A phenylalanine projecting from a helix, with a methionine one turn before it and an arginine one turn after, marked the binding site on the target, an HTH hxlR-type domain-containing protein from Pseudomonadota.

Target sequence: MRFQRAIRAITGKWKIEIVCSLVAGPMRFGELRRALPGITQHMLTEQLRDLERNGIVIRTAYAEIPPRVEYALSQAGIDLMPTFATLRDWALRYENQLAG

Starting minibinder, 70 residues: SMSKKEIKELIEVLDELIDILEYANKNLKRVKKATKNGKGKKRVQKVIEILDEAIEALERLKKAAEKKLQ

Modelled complex:
Amino acid sequence: MRFQRAIRAITGKWKIEIVCSLVAGPMRFGELRRALPGITQHMLTEQLRDLERNGIVIRTAYAEIPPRVEYALSQAGIDLMPTFATLRDWALRYENQLAG
Amino acid sequence: SMSKKEIKELIEVLDELIDILEYANKNLKRVKKATKNGKGKKRVQKVIEILDEAIEALERLKKAAEKKLQ
Repeated sequence: MRFQRAIRAITGKWKIEIVCSLVAGPMRFGELRRALPGITQHMLTEQLRDLERNGIVIRTAYAEIPPRVEYALSQAGIDLMPTFATLRDWALRYENQLAG
Repeated sequence: SMSKKEIKELIEVLDELIDILEYANKNLKRVKKATKNGKGKKRVQKVIEILDEAIEALERLKKAAEKKLQ
């Protein structure tokens, strides 16, 4: 896996906060905005568009009255979380190698 | 074996990784407090624990690399 590319997909203003908010489950735009005090509508829209383009977030529009749009972590976004356990294991192995 | 330059570069990368993960963990703790859903809270807590373990391991690796520079 390209670790640097995965990290860059969630770095930048508000991206980590948005991804972290979605760990708890799917959220609507308004719920995300309320969970992120200080974010503007334009900034949240822009960051969600970037995260969707990068495949980290999935936007789903439900045909209801009124229409409902939800944002959730994609499988790639979900899979990013266990990567930190892999990073832990790598660090432990490399520490042993350096100490030898 | 690694040169002193390569070890210094490793330490800088480790510092950056630790900073990023600590930032993510801080945000996750805030999300946990704001989350009303019990399953969501548990999911967030599990990620916090994984990040804590990763940060600790990276800090240990950083210290080992610093010792190698001596």

Every structure and every effect on binding described here was computed, not measured.

The starting binder laid two helices across the site. Its Leu21, Ile50 and Leu51 gathered around target Phe84. The later part of its first helix covered the target from Ile16 to Val23, while its second helix followed the target helix that runs from Met81 to Leu98. Each design made one substitution in the template, meaning the best design up to that point.

## Design 1: E53W

Glu53, in the binder's second helix, lay against target Arg88 and formed a salt bridge with it. With tryptophan there, the predicted effect was strongly negative, and the template was kept. The binder could no longer be placed reliably on the target, leaving no new contacts to interpret. The large indole probably found no room beside Arg88.

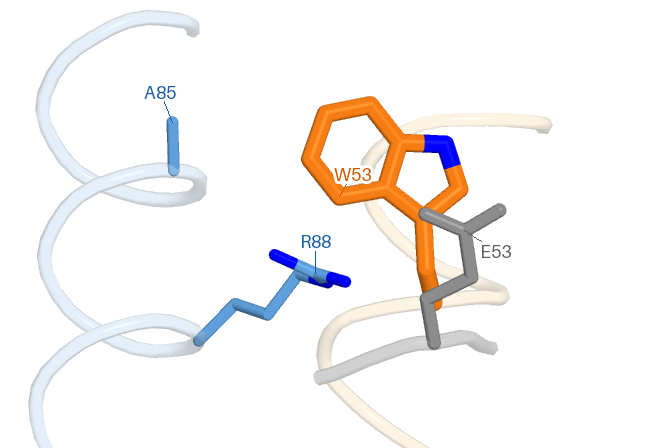
Binder E53W beside target Ala85 and Arg88, with the old side chain in gray, the new one in orange and target residues in blue. Here and below, any dashes link polar atoms that lie close in one sampled model; the description keeps to bonds found in a majority of the models.

## Design 2: L61I

Farther along that helix, isoleucine replaced binder Leu61, which nestled among target Trp90, Ala91, Tyr94 and Glu95. Predicted binding was essentially unchanged, and leucine stayed. Ile61 kept Ala91 and Glu95 but traded the aromatic residues for target Leu98. Binder Ile20 gained target Thr11, while binder Ala54 and Leu58 lost target Arg88 and Ala91, respectively. These shifts may have cancelled out.

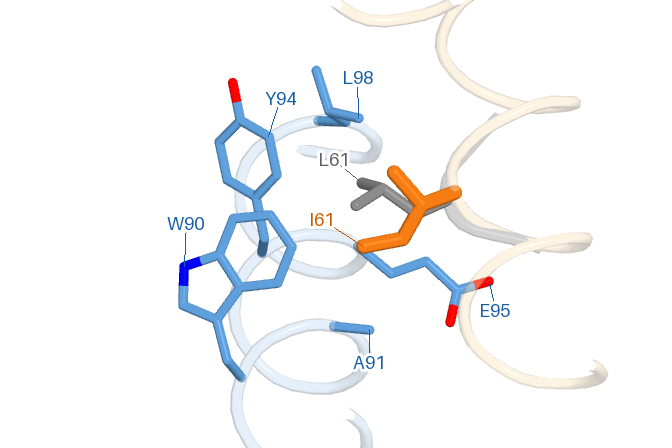
Binder L61I among target Trp90, Ala91, Tyr94, Glu95 and Leu98.

## Design 3: I50L

Binder Ile50, resting on target Phe84 and Ala85 from the second helix, became leucine. This design was predicted to bind more tightly and became the template. Leu50 only grazed target Met81, Phe84 and Ala85, but binder Val47 now reached Phe84. Leucine suits a helix better than β-branched isoleucine does, and it may have let the neighbouring turn settle against the ring.

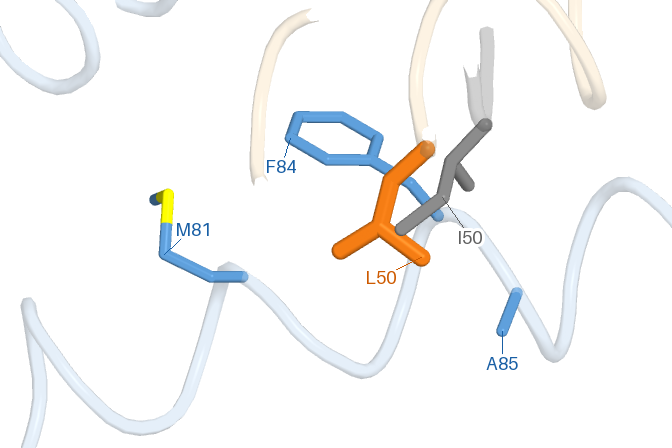
Binder I50L with target Met81, Phe84 and Ala85.

## Design 4: V31W

Late in the first helix, binder Val31 touched target Ser21 and Met27 in the new template. The tryptophan variant was expected to be a much weaker binder and was dropped. No dependable arrangement of the complex emerged. The helices probably approached too closely here to admit so large a ring.

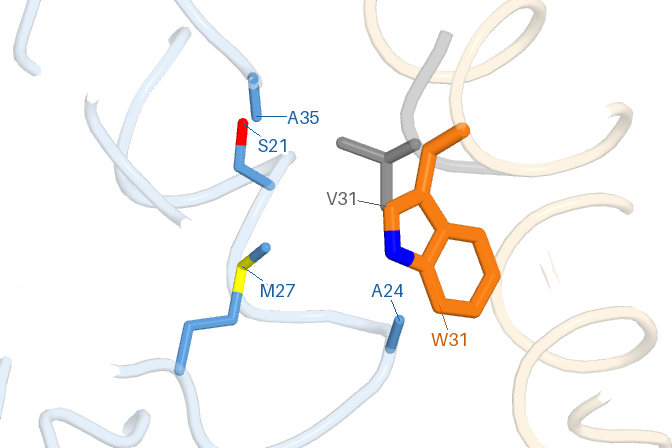
Binder V31W near target Ser21, Ala24, Met27 and Ala35.

## Design 5: E53G

Glycine removed the side chain of binder Glu53, which was still packed against target Arg88 and paired with its charge. The predicted effect was positive, so E53G joined I50L in the template. Gly53 made only marginal contact with Arg88. Binder Thr35, in the loop, gained target Ala24, and binder Val47 lost target Phe84. The salt bridge was evidently dispensable. Together with E53W, this suggested that less bulk beside Arg88 let the binder seat better.

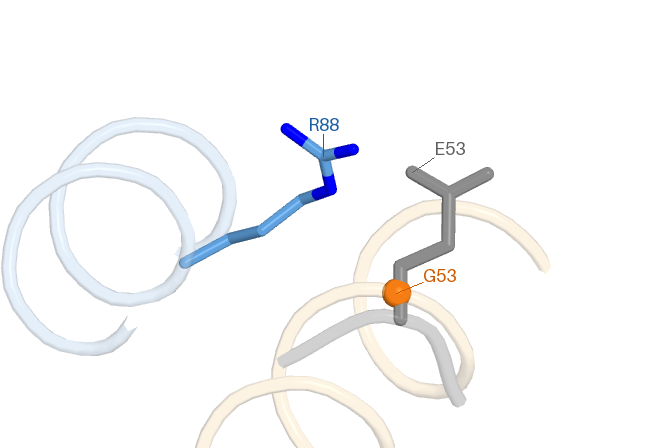
Binder E53G opposite target Arg88.

## Design 6: R60K

Arg60, in the binder's second helix, leaned on target Glu95 and made a salt bridge to it. With lysine in its place, the design was predicted to bind more weakly, and arginine was retained. Lys60 still touched Glu95, but the salt bridge was gone. Positive charge alone seemed insufficient without arginine's longer reach and broad guanidinium group.

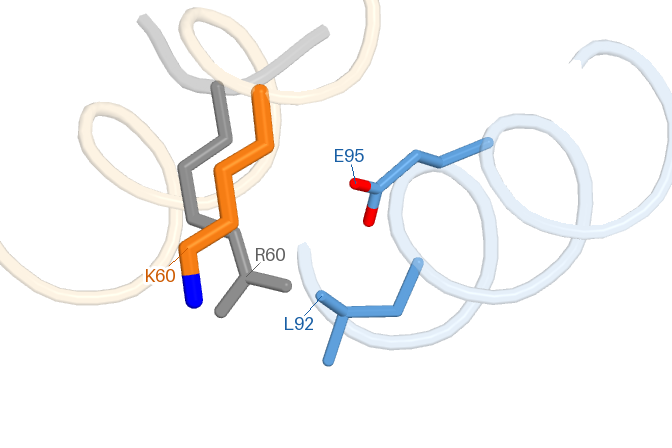
Binder R60K alongside target Leu92 and Glu95.

## Design 7: I20V

Binder Ile20, which met target Ile16 from the first helix, was shortened to valine. The predicted effect was neutral, leaving the template as it was. Val20 still reached Ile16, so the extra carbon of isoleucine apparently contributed little.

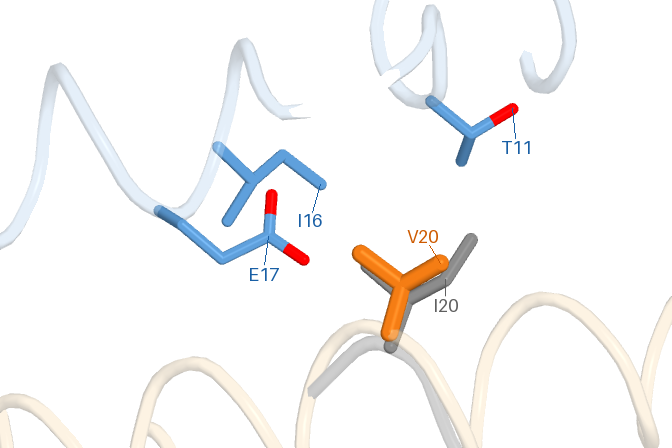
Binder I20V with target Thr11, Ile16 and Glu17.

## Design 8: E16D

Aspartate replaced binder Glu16, a first-helix residue with no lasting hold on the target. Expected binding hardly moved, and the substitution was not kept. Asp16 found no steady partner either, consistent with a peripheral position where the length of an acidic side chain mattered little.

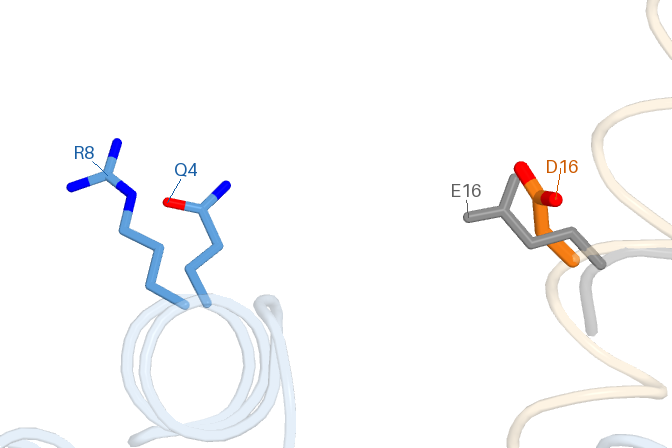
Binder E16D near target Gln4 and Arg8.

## Design 9: L61N

Binder Leu61, in its niche of target Trp90, Ala91, Tyr94 and Glu95, was changed to asparagine. The design was predicted to bind far more weakly and was set aside. Its position on the target was too uncertain to assign contacts. Since isoleucine had been tolerated, polarity was the likely problem: an amide would give up water here and cover the aromatic surface poorly.

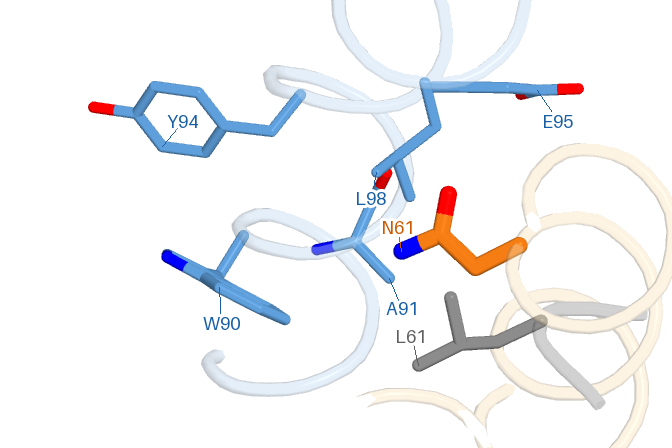
Binder L61N with target Trp90, Ala91, Tyr94, Glu95 and Leu98.

## Design 10: R30L

From the first helix, binder Arg30 hydrogen-bonded to the backbone of target Ala35 and lay on target Pro37. Substituting leucine had a negative predicted effect, so the template stood. Leu30 had no persistent contact with the target. Shorter and without a side-chain hydrogen-bond donor, it presumably could replace neither interaction.

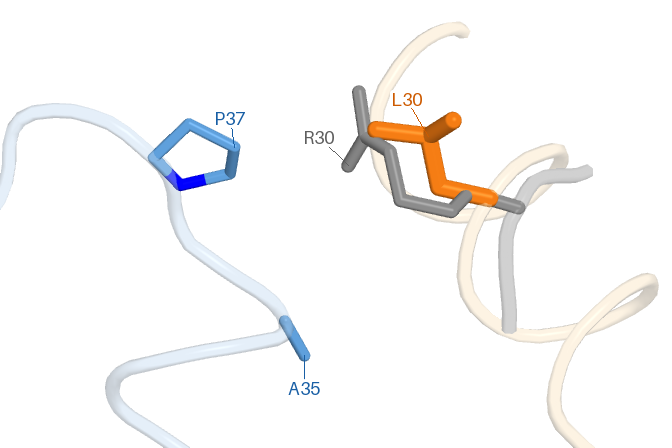
Binder R30L beside target Ala35 and Pro37.

## Design 11: L10H

Early in the first helix, histidine replaced binder Leu10, which only brushed target Leu98 in this template. The design was expected to bind about as well as before and was not adopted. His10 held no stable contact. Farther away, binder Tyr23 moved from target Trp14 and Pro37 to Ile16 and Glu17, binder Asn27 gained target Cys20, and binder Ile20 lost target Ile16. The first helix seemed to have alternative seatings of similar merit.

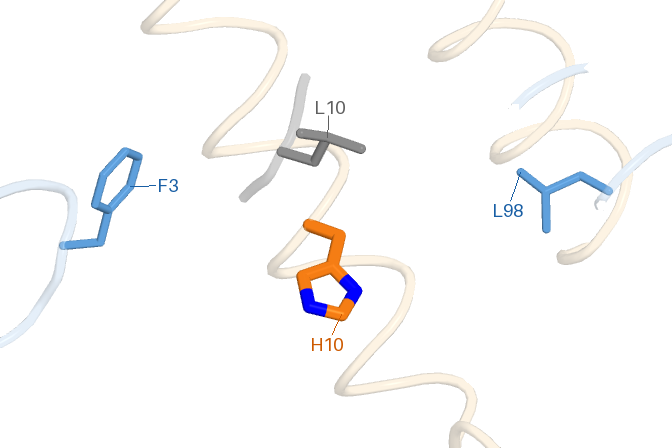
Binder L10H near target Phe3 and Leu98.

## Design 12: N27V

Binder Asn27, in the first helix, skimmed target Glu17, Ala35, Leu36 and Pro37. With valine there, the design was expected to be a stronger binder, and N27V was carried forward with I50L and E53G. Val27 packed against target Glu17 and Cys20, and binder Leu28 gained target Val23. Binder Tyr23 left target Trp14 and Pro37 to rest on Ile16 and hydrogen-bond to Glu17, while binder Ile20 lost target Ile16. Much the same shift had accompanied L10H without benefit, so the nonpolar packing around valine was the likelier source of the gain.

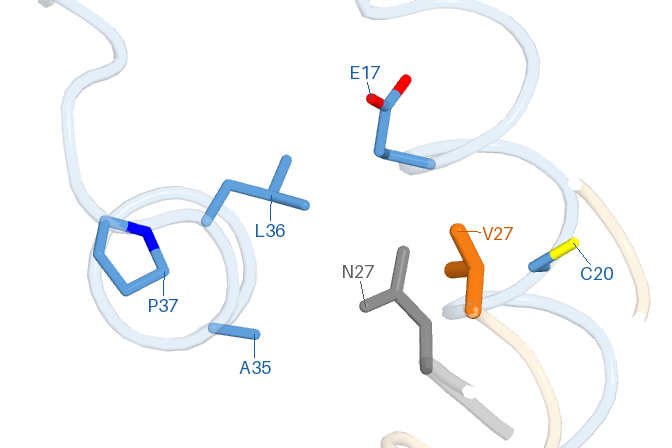
Binder N27V amid target Glu17, Cys20, Ala35, Leu36 and Pro37.

## Design 13: L17M

Methionine took the place of binder Leu17, the first-helix partner of target Leu87. No appreciable change in binding was predicted, and leucine remained. Met17 preserved that contact, and binder Leu50 gained target Met81. A flexible hydrophobic chain of similar volume appeared to serve equally well.

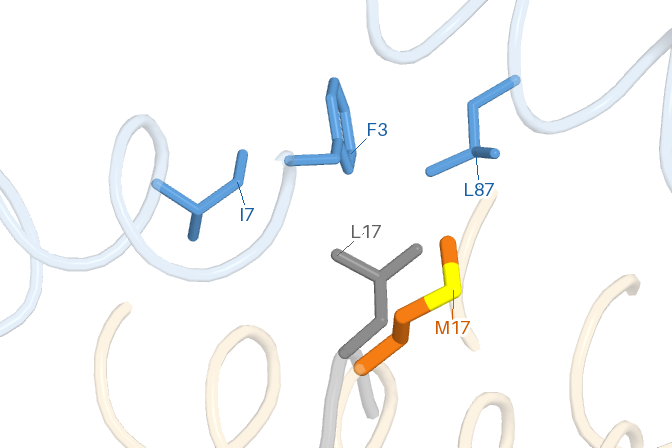
Binder L17M with target Phe3, Ile7 and Leu87.

## Design 14: L51V

Binder Leu51, which sat against target Phe84 from the second helix, was trimmed to valine. Predicted binding stayed level, and the template was unchanged. Val51 still touched the ring, and binder Val47 picked up target Val23. A small adjustment in packing may have made up for the lost volume.

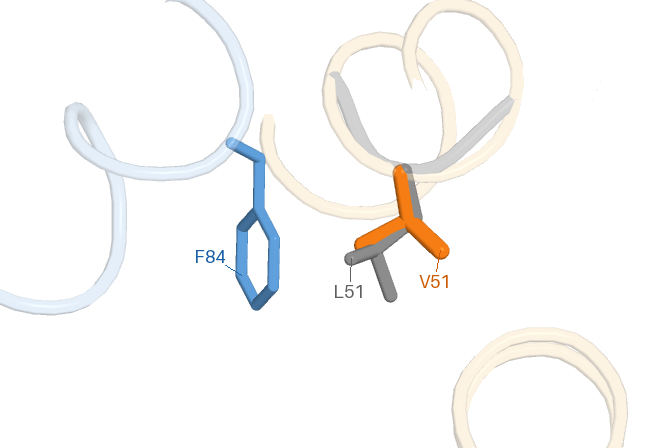
Binder L51V next to target Phe84.

## Design 15: A57V

In the second helix, the methyl group of binder Ala57 fitted against target Arg88 and Leu92. Enlarging it to valine had a strongly negative predicted effect, and alanine was kept. Val57 retained both neighbours and added target Ala91, so the contacts alone did not explain the loss. Its branched side chain may have wedged the closely facing helices apart.

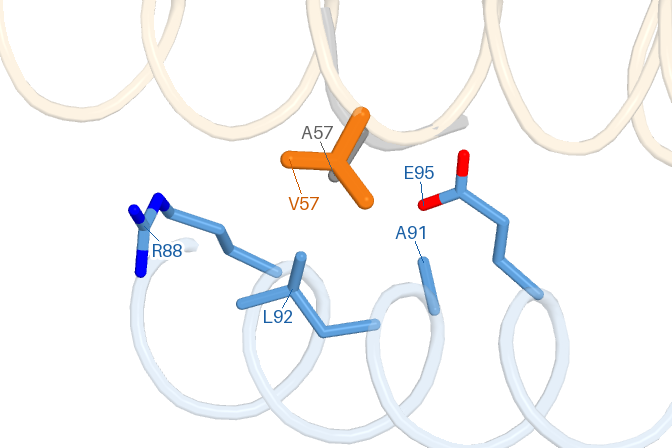
Binder A57V facing target Arg88, Ala91, Leu92 and Glu95.

## Design 16: G40I

Near the start of the second helix, isoleucine replaced binder Gly40, which made glancing contact with target Ala24. This variant was predicted to bind more weakly and was discarded. Ile40 packed against Ala24 and binder Leu50 reached target Met81, but binder Val31 lost target Ser21. The added bulk may have displaced the first helix, or the nearby turn may have needed glycine's backbone freedom.

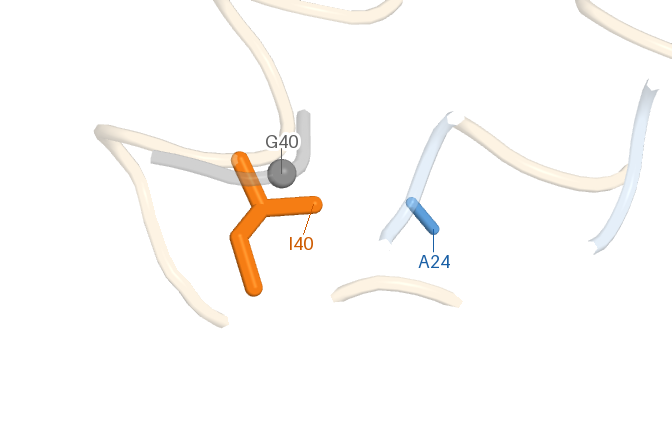
Binder G40I beside target Ala24.

## Design 17: A54G

Binder Ala54, midway along the second helix and in contact with target Phe84, was reduced to glycine. A much weaker binder was expected, so the template held. Gly54 scarcely reached target Phe84 and Arg88. Binder Leu17 switched from target Leu87 to Phe3, while binder Val47 and Leu50 gained target Val23 and Met81, respectively. Losing the methyl probably left a gap beside the ring, and another glycine next to Gly53 may have loosened the helix.

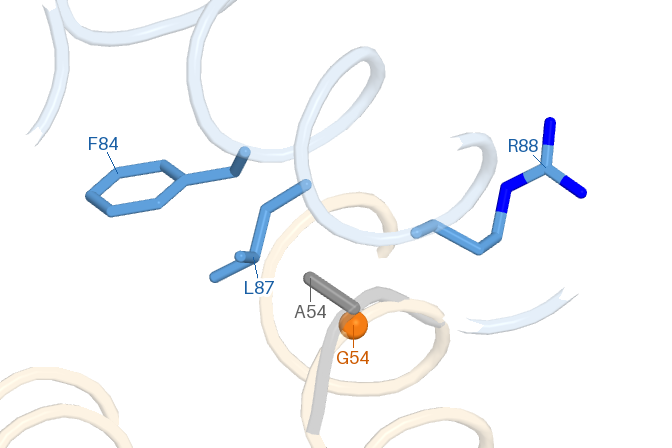
Binder A54G with target Phe84, Leu87 and Arg88.

## Design 18: A54E

Glutamate replaced the same binder Ala54 against target Phe84. The predicted effect was large and negative, and the substitution was not taken up. Glu54 touched target Phe84, Ala85 and Arg88 and hydrogen-bonded to the backbone of Ala85 and Arg88. Binder Val47 and Leu50 gained the same partners as with A54G, but binder Leu58 lost target Ala91. Burying a carboxylate in a space suited to a methyl group probably cost more than the new contacts returned.

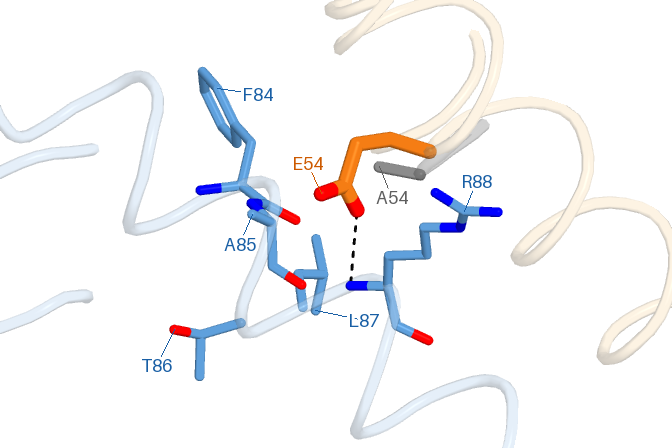
Binder A54E along target Phe84, Ala85, Thr86, Leu87 and Arg88.

## The best design and what the predictions favored

Design 12, carrying I50L, E53G and N27V, was the best overall. It was predicted to bind far more tightly than the starting binder, and its interface was modelled with confidence.

Final sequence: SMSKKEIKELIEVLDELIDILEYANKVLKRVKKATKNGKGKKRVQKVIELLDGAIEALERLKKAAEKKLQ

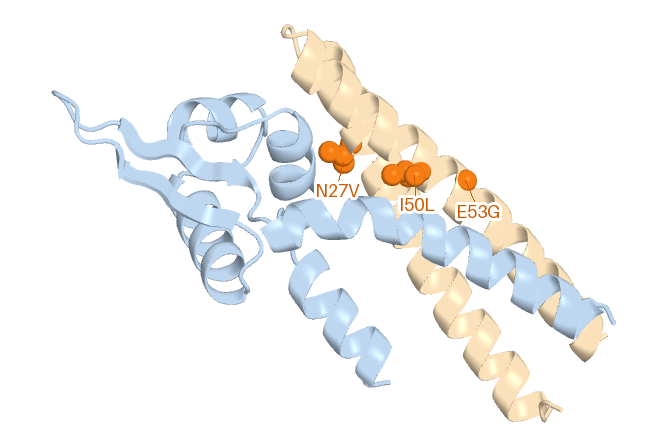
The whole final complex, with the target in pale blue, the binder in pale orange and the substitutions N27V, I50L and E53G as orange spheres.

The predictions favored a closely fitted, largely aliphatic binder face. Binder Leu21, Leu51 and Ala54 surrounded target Phe84, binder Leu17 and Leu58 covered target Leu87, and binder Leu61 filled the niche by target Trp90 and Tyr94. Binder Val27, Leu28 and Val31 formed another nonpolar patch over target Cys20. Similar hydrophobic side chains were tolerated at binder positions 17, 20, 51 and 61, and leucine was preferred to isoleucine at 50. Positions 10 and 16 were indifferent to the substitutions tried.

Where the binder passed target Arg88, the predictions favored small residues: glycine at 53 and alanine at 54 and 57. Arginine was preferred at binder position 60, for its salt bridge to target Glu95, and at 30, although that residue had no steady contact in the final model.

The changes to avoid, by these predictions, were added bulk at binder positions 31, 40, 53 and 57, a polar amide at 27 or 61, and either glycine or glutamate at 54. Extra contacts did not improve predicted binding when the side chain making them seemed too large for its space.